Reading a nanobody interface on a biotin carboxyl carrier protein, one change at a time

Start with a glutamate. It sits on a strand of the target, with an isoleucine close by in the same strand, so a binder arriving here has to satisfy a negative charge and a greasy surface almost at once. The target is the biotin carboxyl carrier protein of acetyl-CoA carboxylase, from an Elusimicrobiota bacterium. The binder is a nanobody, a single antibody domain, numbered here sequentially along the chain.

Nothing here was measured: the structures and the rankings alike are computed, the rankings from a model's score for the interface.

Target sequence: MISLEELKKYIDFLSTTDIEELEIVSPDGEKILLKRRELLNIPAPTQETLNVKKETIEAKIEQQTEEKKEFIITSPMVGKFLLSVSQDHPPFIFVGMKVKQGQKVAIIETMRMFRDVVSQKNGVVKKILVEDGQFVEYKQPLIVLELEEEEKEKV
Starting nanobody: QVQLVESGGGLVQAGGSLRLSCTASGYTSGIYLMAWYRQAPGKERELVAAILDSGYTDYADSVKGRFTISRDNTKNTVSLQMDSLKPEDTAVYYCNAGRDLPRTGGVTSFWGQGTQVTVSS

That glutamate is the target's E70, and the isoleucine is I72. In the starting model, the binder's S54 hydrogen-bonds to E70, while its Y56 and L52 cover E70 and I72. L52 also reaches the target's V144. Y32, in the first binding loop (CDR1), lies over K127, L129 and V144. Two binder aspartates form salt bridges with target lysines: D58 with K139, and D100 with K127. The nanobody's framework helps too, with R45 pairing with E137 and L47 resting on K139 and P141.

Each variant below is compared with the parent sequence, meaning the best-ranked design so far.

1. Q: What's the likely effect of making L33F, Y56R and G105N together?
A: Likely a large loss in binding, so the starting design stays the parent sequence. Before the changes, Y56 in CDR2 lies against the target's E70, F71 and I72. L33 in CDR1 makes slight contact with L129 and P141, and G105 in CDR3 does the same with K127 and I128. The variant's model is too uncertain to give reliable new contacts. Because the three changes came together, none can be singled out.

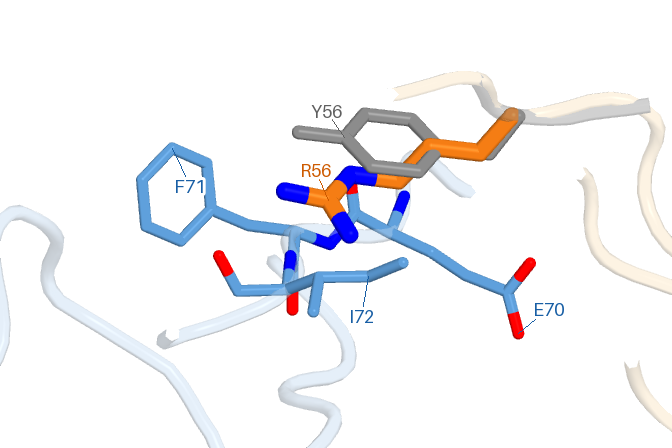
Y56R laid onto the earlier design's pose, with the old side chain gray, the new one orange and the target's E70, F71 and I72 blue. In every panel, a dashed line is a polar contact in that particular model; the text follows the consensus of the predictions, so the two can differ.

2. Q: Choose one label for L52I: beneficial, detrimental, or neutral.
A: Detrimental, by a wide predicted margin, and the parent sequence is unchanged. L52 is a CDR2 residue that covers the target's E70, I72 and V144. Isoleucine is just as greasy and the same size, differing only in where it branches, yet the model loses confidence in how the binder sits. The contacts don't explain so large a drop; perhaps this spot is sensitive to side-chain shape.

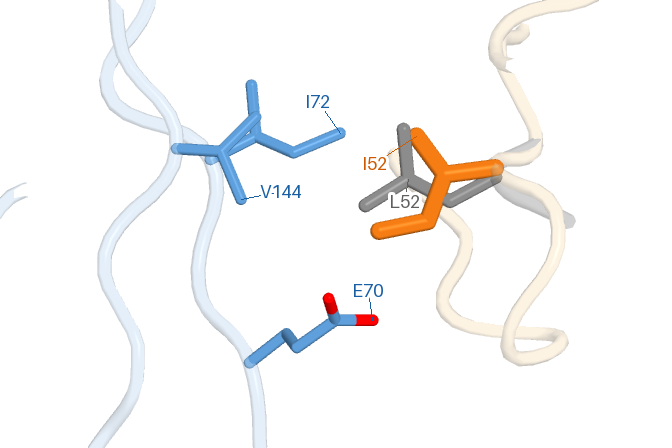
L52I laid onto the earlier design's pose, beside the target's E70, I72 and V144.

3. Q: How should the Y56T variant be ranked against the parent sequence in binding the target?
A: Above it, by prediction, so Y56T is carried forward. The tyrosine in CDR2 lay on E70, F71 and I72. Threonine gives up F71 but still touches E70 and I72, and it adds a hydrogen bond to E70. Elsewhere, the binder's L33 now rests on P141, while V107 loses its contact with K127. A likely reason is that threonine is small and can serve both neighbors, with a polar group for E70 and a methyl for I72.

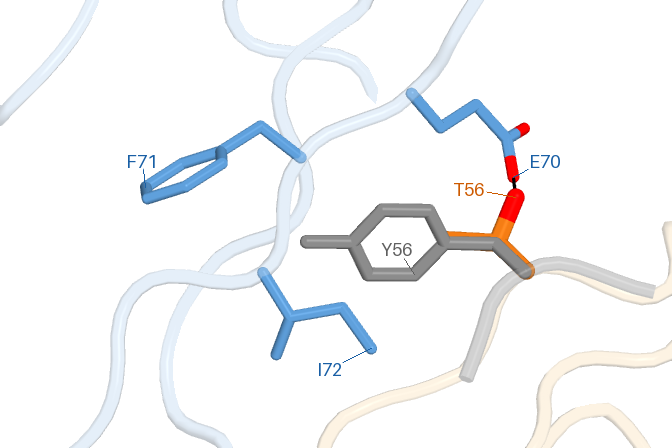
Y56T beside the target's E70, F71 and I72.

4. Q: Could you kindly advise me whether Y32E weakens or strengthens the grip of this binder on the target?
A: It weakens it, and the predicted loss is large; the parent sequence stays as it was. Y32 in CDR1 spreads over the target's K127, L129 and V144. Glutamate could in principle pair with the lysine, but the model finds no dependable placement for this variant. The probable problem is that a charged side chain is a poor partner for L129 and V144, which an aromatic ring can cover.

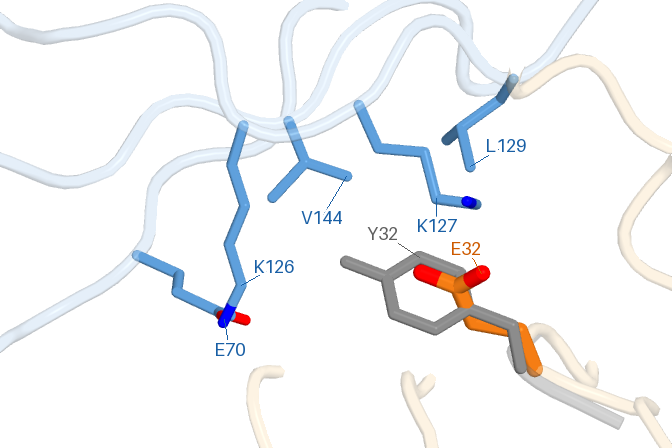
Y32E near the target's K127, L129 and V144, with E70 and K126 also drawn.

5. Q: What's the likely effect of combining D58E, D100I and G105D?
A: Likely a large loss in binding, and the parent sequence holds its place. In that parent, D58 in CDR2 sits against I72, D100 in CDR3 forms a salt bridge with K127, and G105 makes only slight contact with K127 and I128. The variant's pose is too unsure to read. Isoleucine has no charge to offer K127, which may have hurt, but the changes were made together and their shares can't be separated.

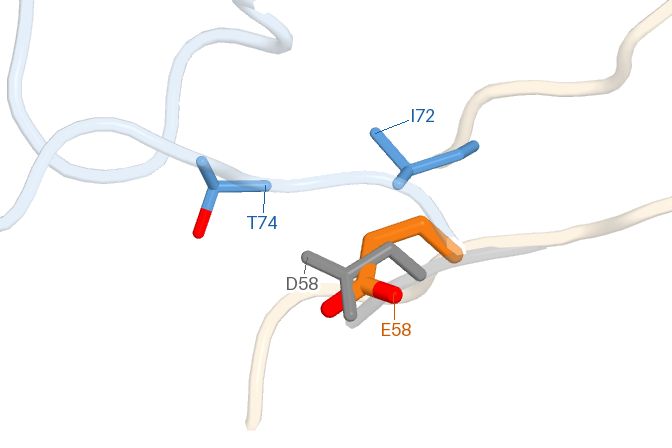
D58E beside the target's I72 and T74.

6. Q: Choose one label for the set L52T, T56N and V107I: beneficial, detrimental, or neutral.
A: Detrimental, with a large predicted drop, so nothing is carried forward. L52 covers I72 and V144, T56 hydrogen-bonds to E70 and touches I72, and V107 in CDR3 lies against L129. With all three replaced, the model can't settle on an interface. Threonine is smaller and more polar than leucine, so thinner cover over I72 and V144 is one possible cause. The set doesn't show which change matters most.

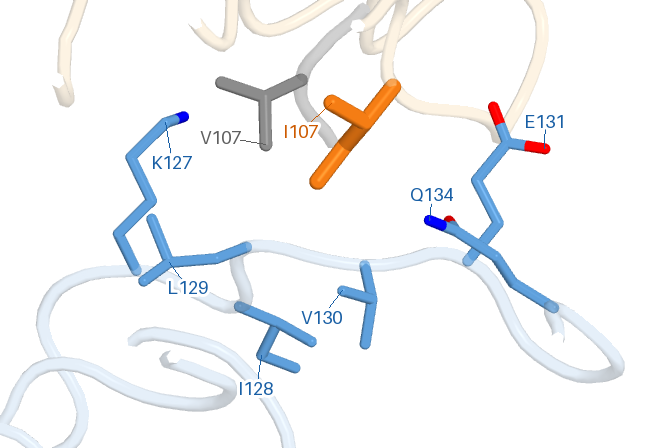
V107I laid onto the earlier design's pose, among target residues K127 to E131, with Q134 also drawn.

7. Q: How should the T56R variant be ranked against the parent sequence in binding the target?
A: Far below it, according to the model, and T56 is kept. The threonine hydrogen-bonds to E70 and touches E70 and I72. Arginine touches the same two residues, and its side chain hydrogen-bonds to the backbone of E70. Opposite charges might have been expected to help here, so the listed contacts don't account for the size of the loss. Arginine's greater bulk may be part of it.

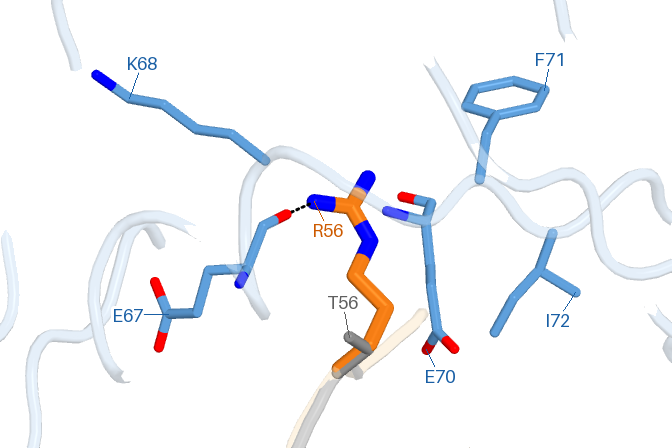
T56R, with the old binder laid onto the new pose, near the target's E70, F71 and I72, plus E67 and K68.

8. Q: Could you kindly advise me whether L52S, D58S and V107A together weaken or strengthen the grip of this binder on the target?
A: They weaken it, again by a large predicted margin, and the parent sequence is retained. L52 covers I72 and V144, D58 also sits on I72, and V107 rests on L129. All three replacements are smaller, and the model gives no trustworthy pose for them. Lost surface over those greasy target residues is a reasonable suspicion, though the blame can't be divided among the changes.

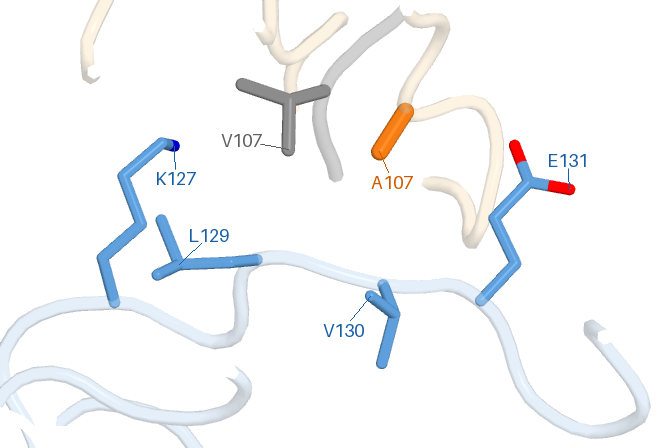
V107A laid onto the earlier design's pose, beside the target's K127, L129, V130 and E131.

9. Q: What's the likely effect of L33M?
A: Likely a loss in binding, a clear one but not among the largest, so L33 stays. Leucine at this CDR1 position rests on the target's P141, and methionine does exactly the same. Both side chains are greasy and similar in size. The contacts offer no explanation for the lower ranking.

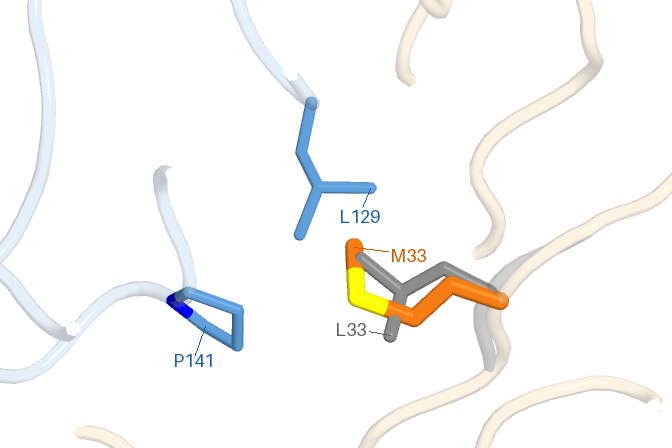
L33M, with the old binder laid onto the new pose, beside the target's L129 and P141.

10. Q: Choose one label for D58Q: beneficial, detrimental, or neutral.
A: Detrimental, by a plain predicted margin, and D58 remains in the parent sequence. The aspartate sits against I72. Glutamine touches I72 and T74, the whole pose shifts, and the binder's L101 picks up a contact with E131. More contact doesn't bring a better ranking here. One possible reason is the lost negative charge, since target lysine K139 lay within reach of D58 in the starting model.

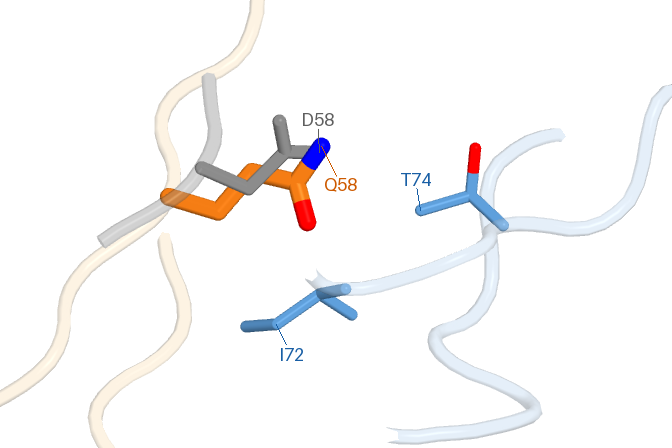
D58Q beside the target's I72 and T74.

11. Q: How should the D58L variant be ranked against the parent sequence in binding the target?
A: Below it, by prediction, with a plain loss, so the aspartate is kept again. Both D58 and its leucine replacement lie against I72. Leucine looks like a natural partner for isoleucine, yet the ranking falls. As with glutamine, the negative charge is gone, and that may matter more than extra grease.

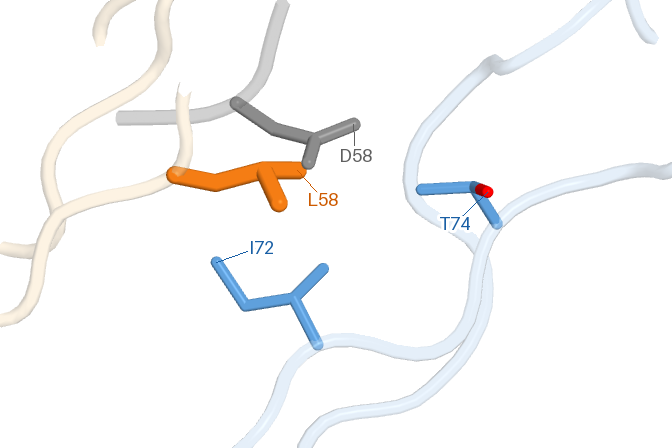
D58L beside the target's I72 and T74.

12. Q: Could you kindly advise me whether G106N weakens or strengthens the grip of this binder on the target?
A: It weakens it, the model suggests, by a plain amount, and G106 stays. This CDR3 glycine makes only slight contact with I128. Asparagine makes an equally slight contact, but with E131, and the pose shifts. Glycine has no side chain to accommodate, so the added bulk may be what disturbs the fit.

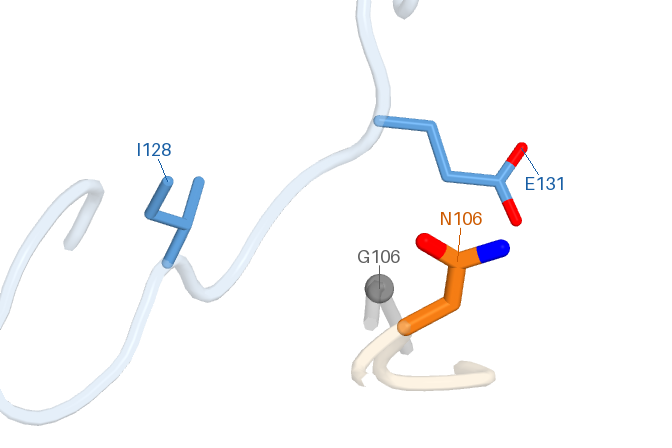
G106N near the target's I128 and E131.

13. Q: What's the likely effect of R103G, G105N and T108K together?
A: Likely a gain in binding, and all three changes join the parent sequence. At positions 103 and 108 in CDR3, neither the old residue nor the new one holds a steady contact with the target. At 105, a slight touch on K127 and I128 becomes a slight touch on E131. The clearer difference is next door, where the backbones of G106 and V107 now hydrogen-bond to the backbones of I128 and L129. Those bonds may underlie the gain, but it can't be assigned to any one change.

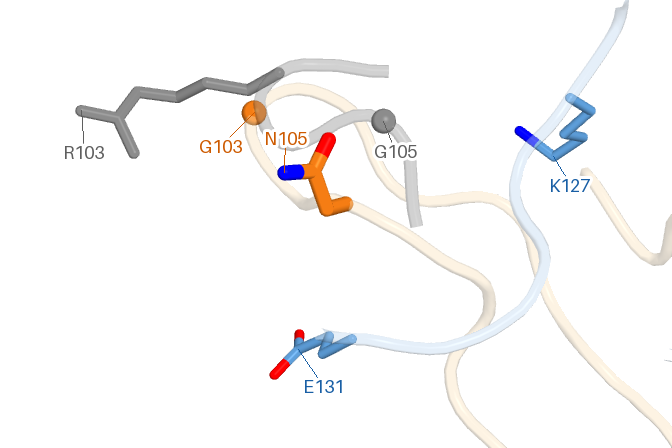
R103G and G105N near the target's K127 and E131.

14. Q: Choose one label for T56L: beneficial, detrimental, or neutral.
A: Detrimental, with a large predicted loss, so T56 stays in place. Leucine touches E70, F71 and I72 but loses threonine's hydrogen bond to E70. The pose shifts as well: Y37 gains a contact with Q140, D100 no longer lies against K127, and the backbone bonds to I128 and L129 disappear. The likely fault is that leucine has nothing polar to offer E70.

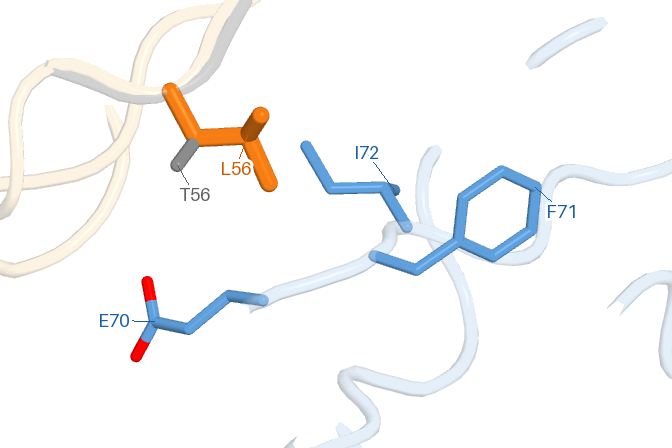
T56L, with the old binder laid onto the new pose, beside the target's E70, F71 and I72.

15. Q: How should the N105K variant be ranked against the parent sequence in binding the target?
A: Above it, by prediction, so N105K is carried forward. Asparagine and lysine both make only a slight contact with E131, though lysine brings the opposite charge. The larger differences lie nearby: D100 gains a salt bridge with K9, and P102 now rests on K9 and Y10, both in a target helix. The backbone bond from G106 to I128 is lost. The new helix contacts probably outweigh it.

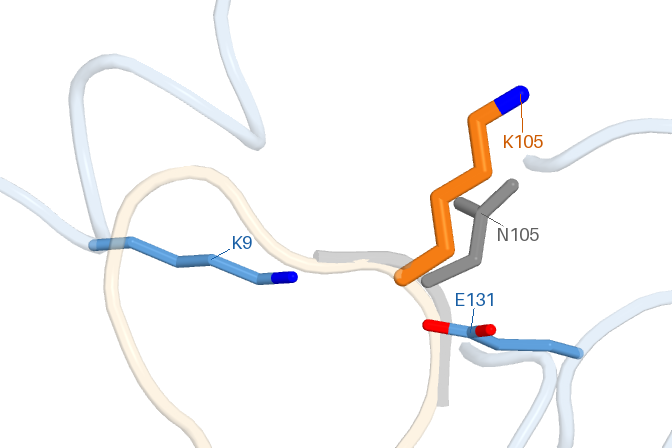
N105K, with the old binder laid onto the new pose, near the target's K9 and E131.

16. Q: Could you kindly advise me whether G103R, T104S and K105G together weaken or strengthen the grip of this binder on the target?
A: They weaken it, by a plain predicted margin, and the parent sequence stands. G103 had slight contact with E6 and Y10, which arginine doesn't keep; position 104 has no steady contact before or after. At 105, the slight touch moves from E131 back to K127 and I128. D100 loses its salt bridge with K9, and P102 comes away from K9 and Y10. Losing that helix contact is the likely cause, though the three changes can't be separated.

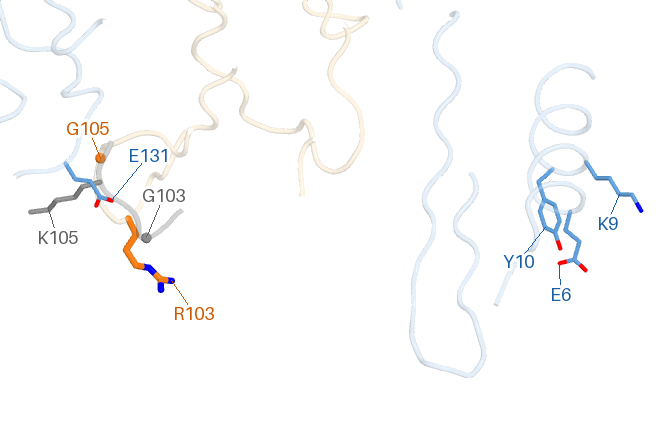
G103R and K105G near the target's E6, K9, Y10 and E131.

The best-ranked design overall is therefore the variant from question 15. It differs from the start by Y56T, R103G, G105K and T108K, is predicted to bind far better than the start, and has a confidently modelled interface.

Final nanobody: QVQLVESGGGLVQAGGSLRLSCTASGYTSGIYLMAWYRQAPGKERELVAAILDSGTTDYADSVKGRFTISRDNTKNTVSLQMDSLKPEDTAVYYCNAGRDLPGTKGVKSFWGQGTQVTVSS

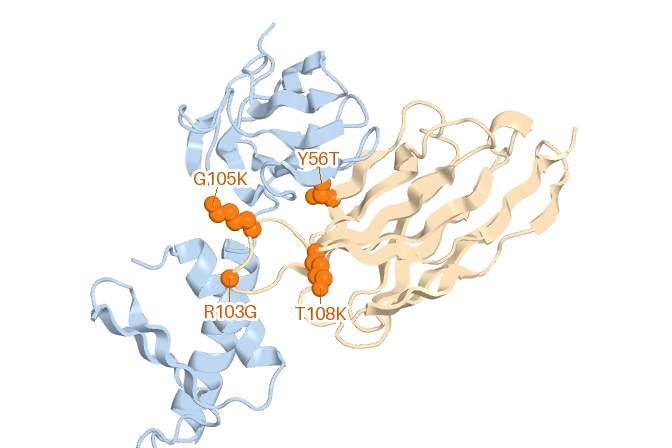
The whole final complex, with the target pale blue, the binder pale orange and the side chains that differ from the start shown as orange spheres.

What does this target want from a binder? Around E70 and I72, the predictions favor a small side chain at position 56 that is polar yet carries a methyl. Threonine ranks above tyrosine, arginine and leucine there; asparagine was tried only in company. Beside it, position 52 calls for leucine, and even isoleucine is costly. Position 58 favors aspartate over glutamine or leucine.

Over K127 and L129, the predictions favor an aromatic residue at 32 and advise against glutamate. Leucine at 33, against P141, ranks above the similar methionine. Valine at 107 suits L129 in the final model, but its replacements were tested only within groups, so that preference is tentative.

In CDR3, an acid at 100 can pair with K9 and K127, and P102 can rest on K9, Y10 and F13. Replacing D100 was never tested alone. Lysine at 105 ranks above asparagine, and glycine at 106 is better left alone. Glycine at 103 and lysine at 108 came in alongside other changes, so their own value is unresolved.

The framework contacts with V78, E137, Y138, K139 and P141 run through Y37, E44, R45, E46 and L47. None of these was varied, so keeping them is the cautious choice. The broader lesson is that matching grease with grease, or charge with charge, isn't enough here: the predictions favor side chains that also fit in size and shape and leave the neighboring contacts in place.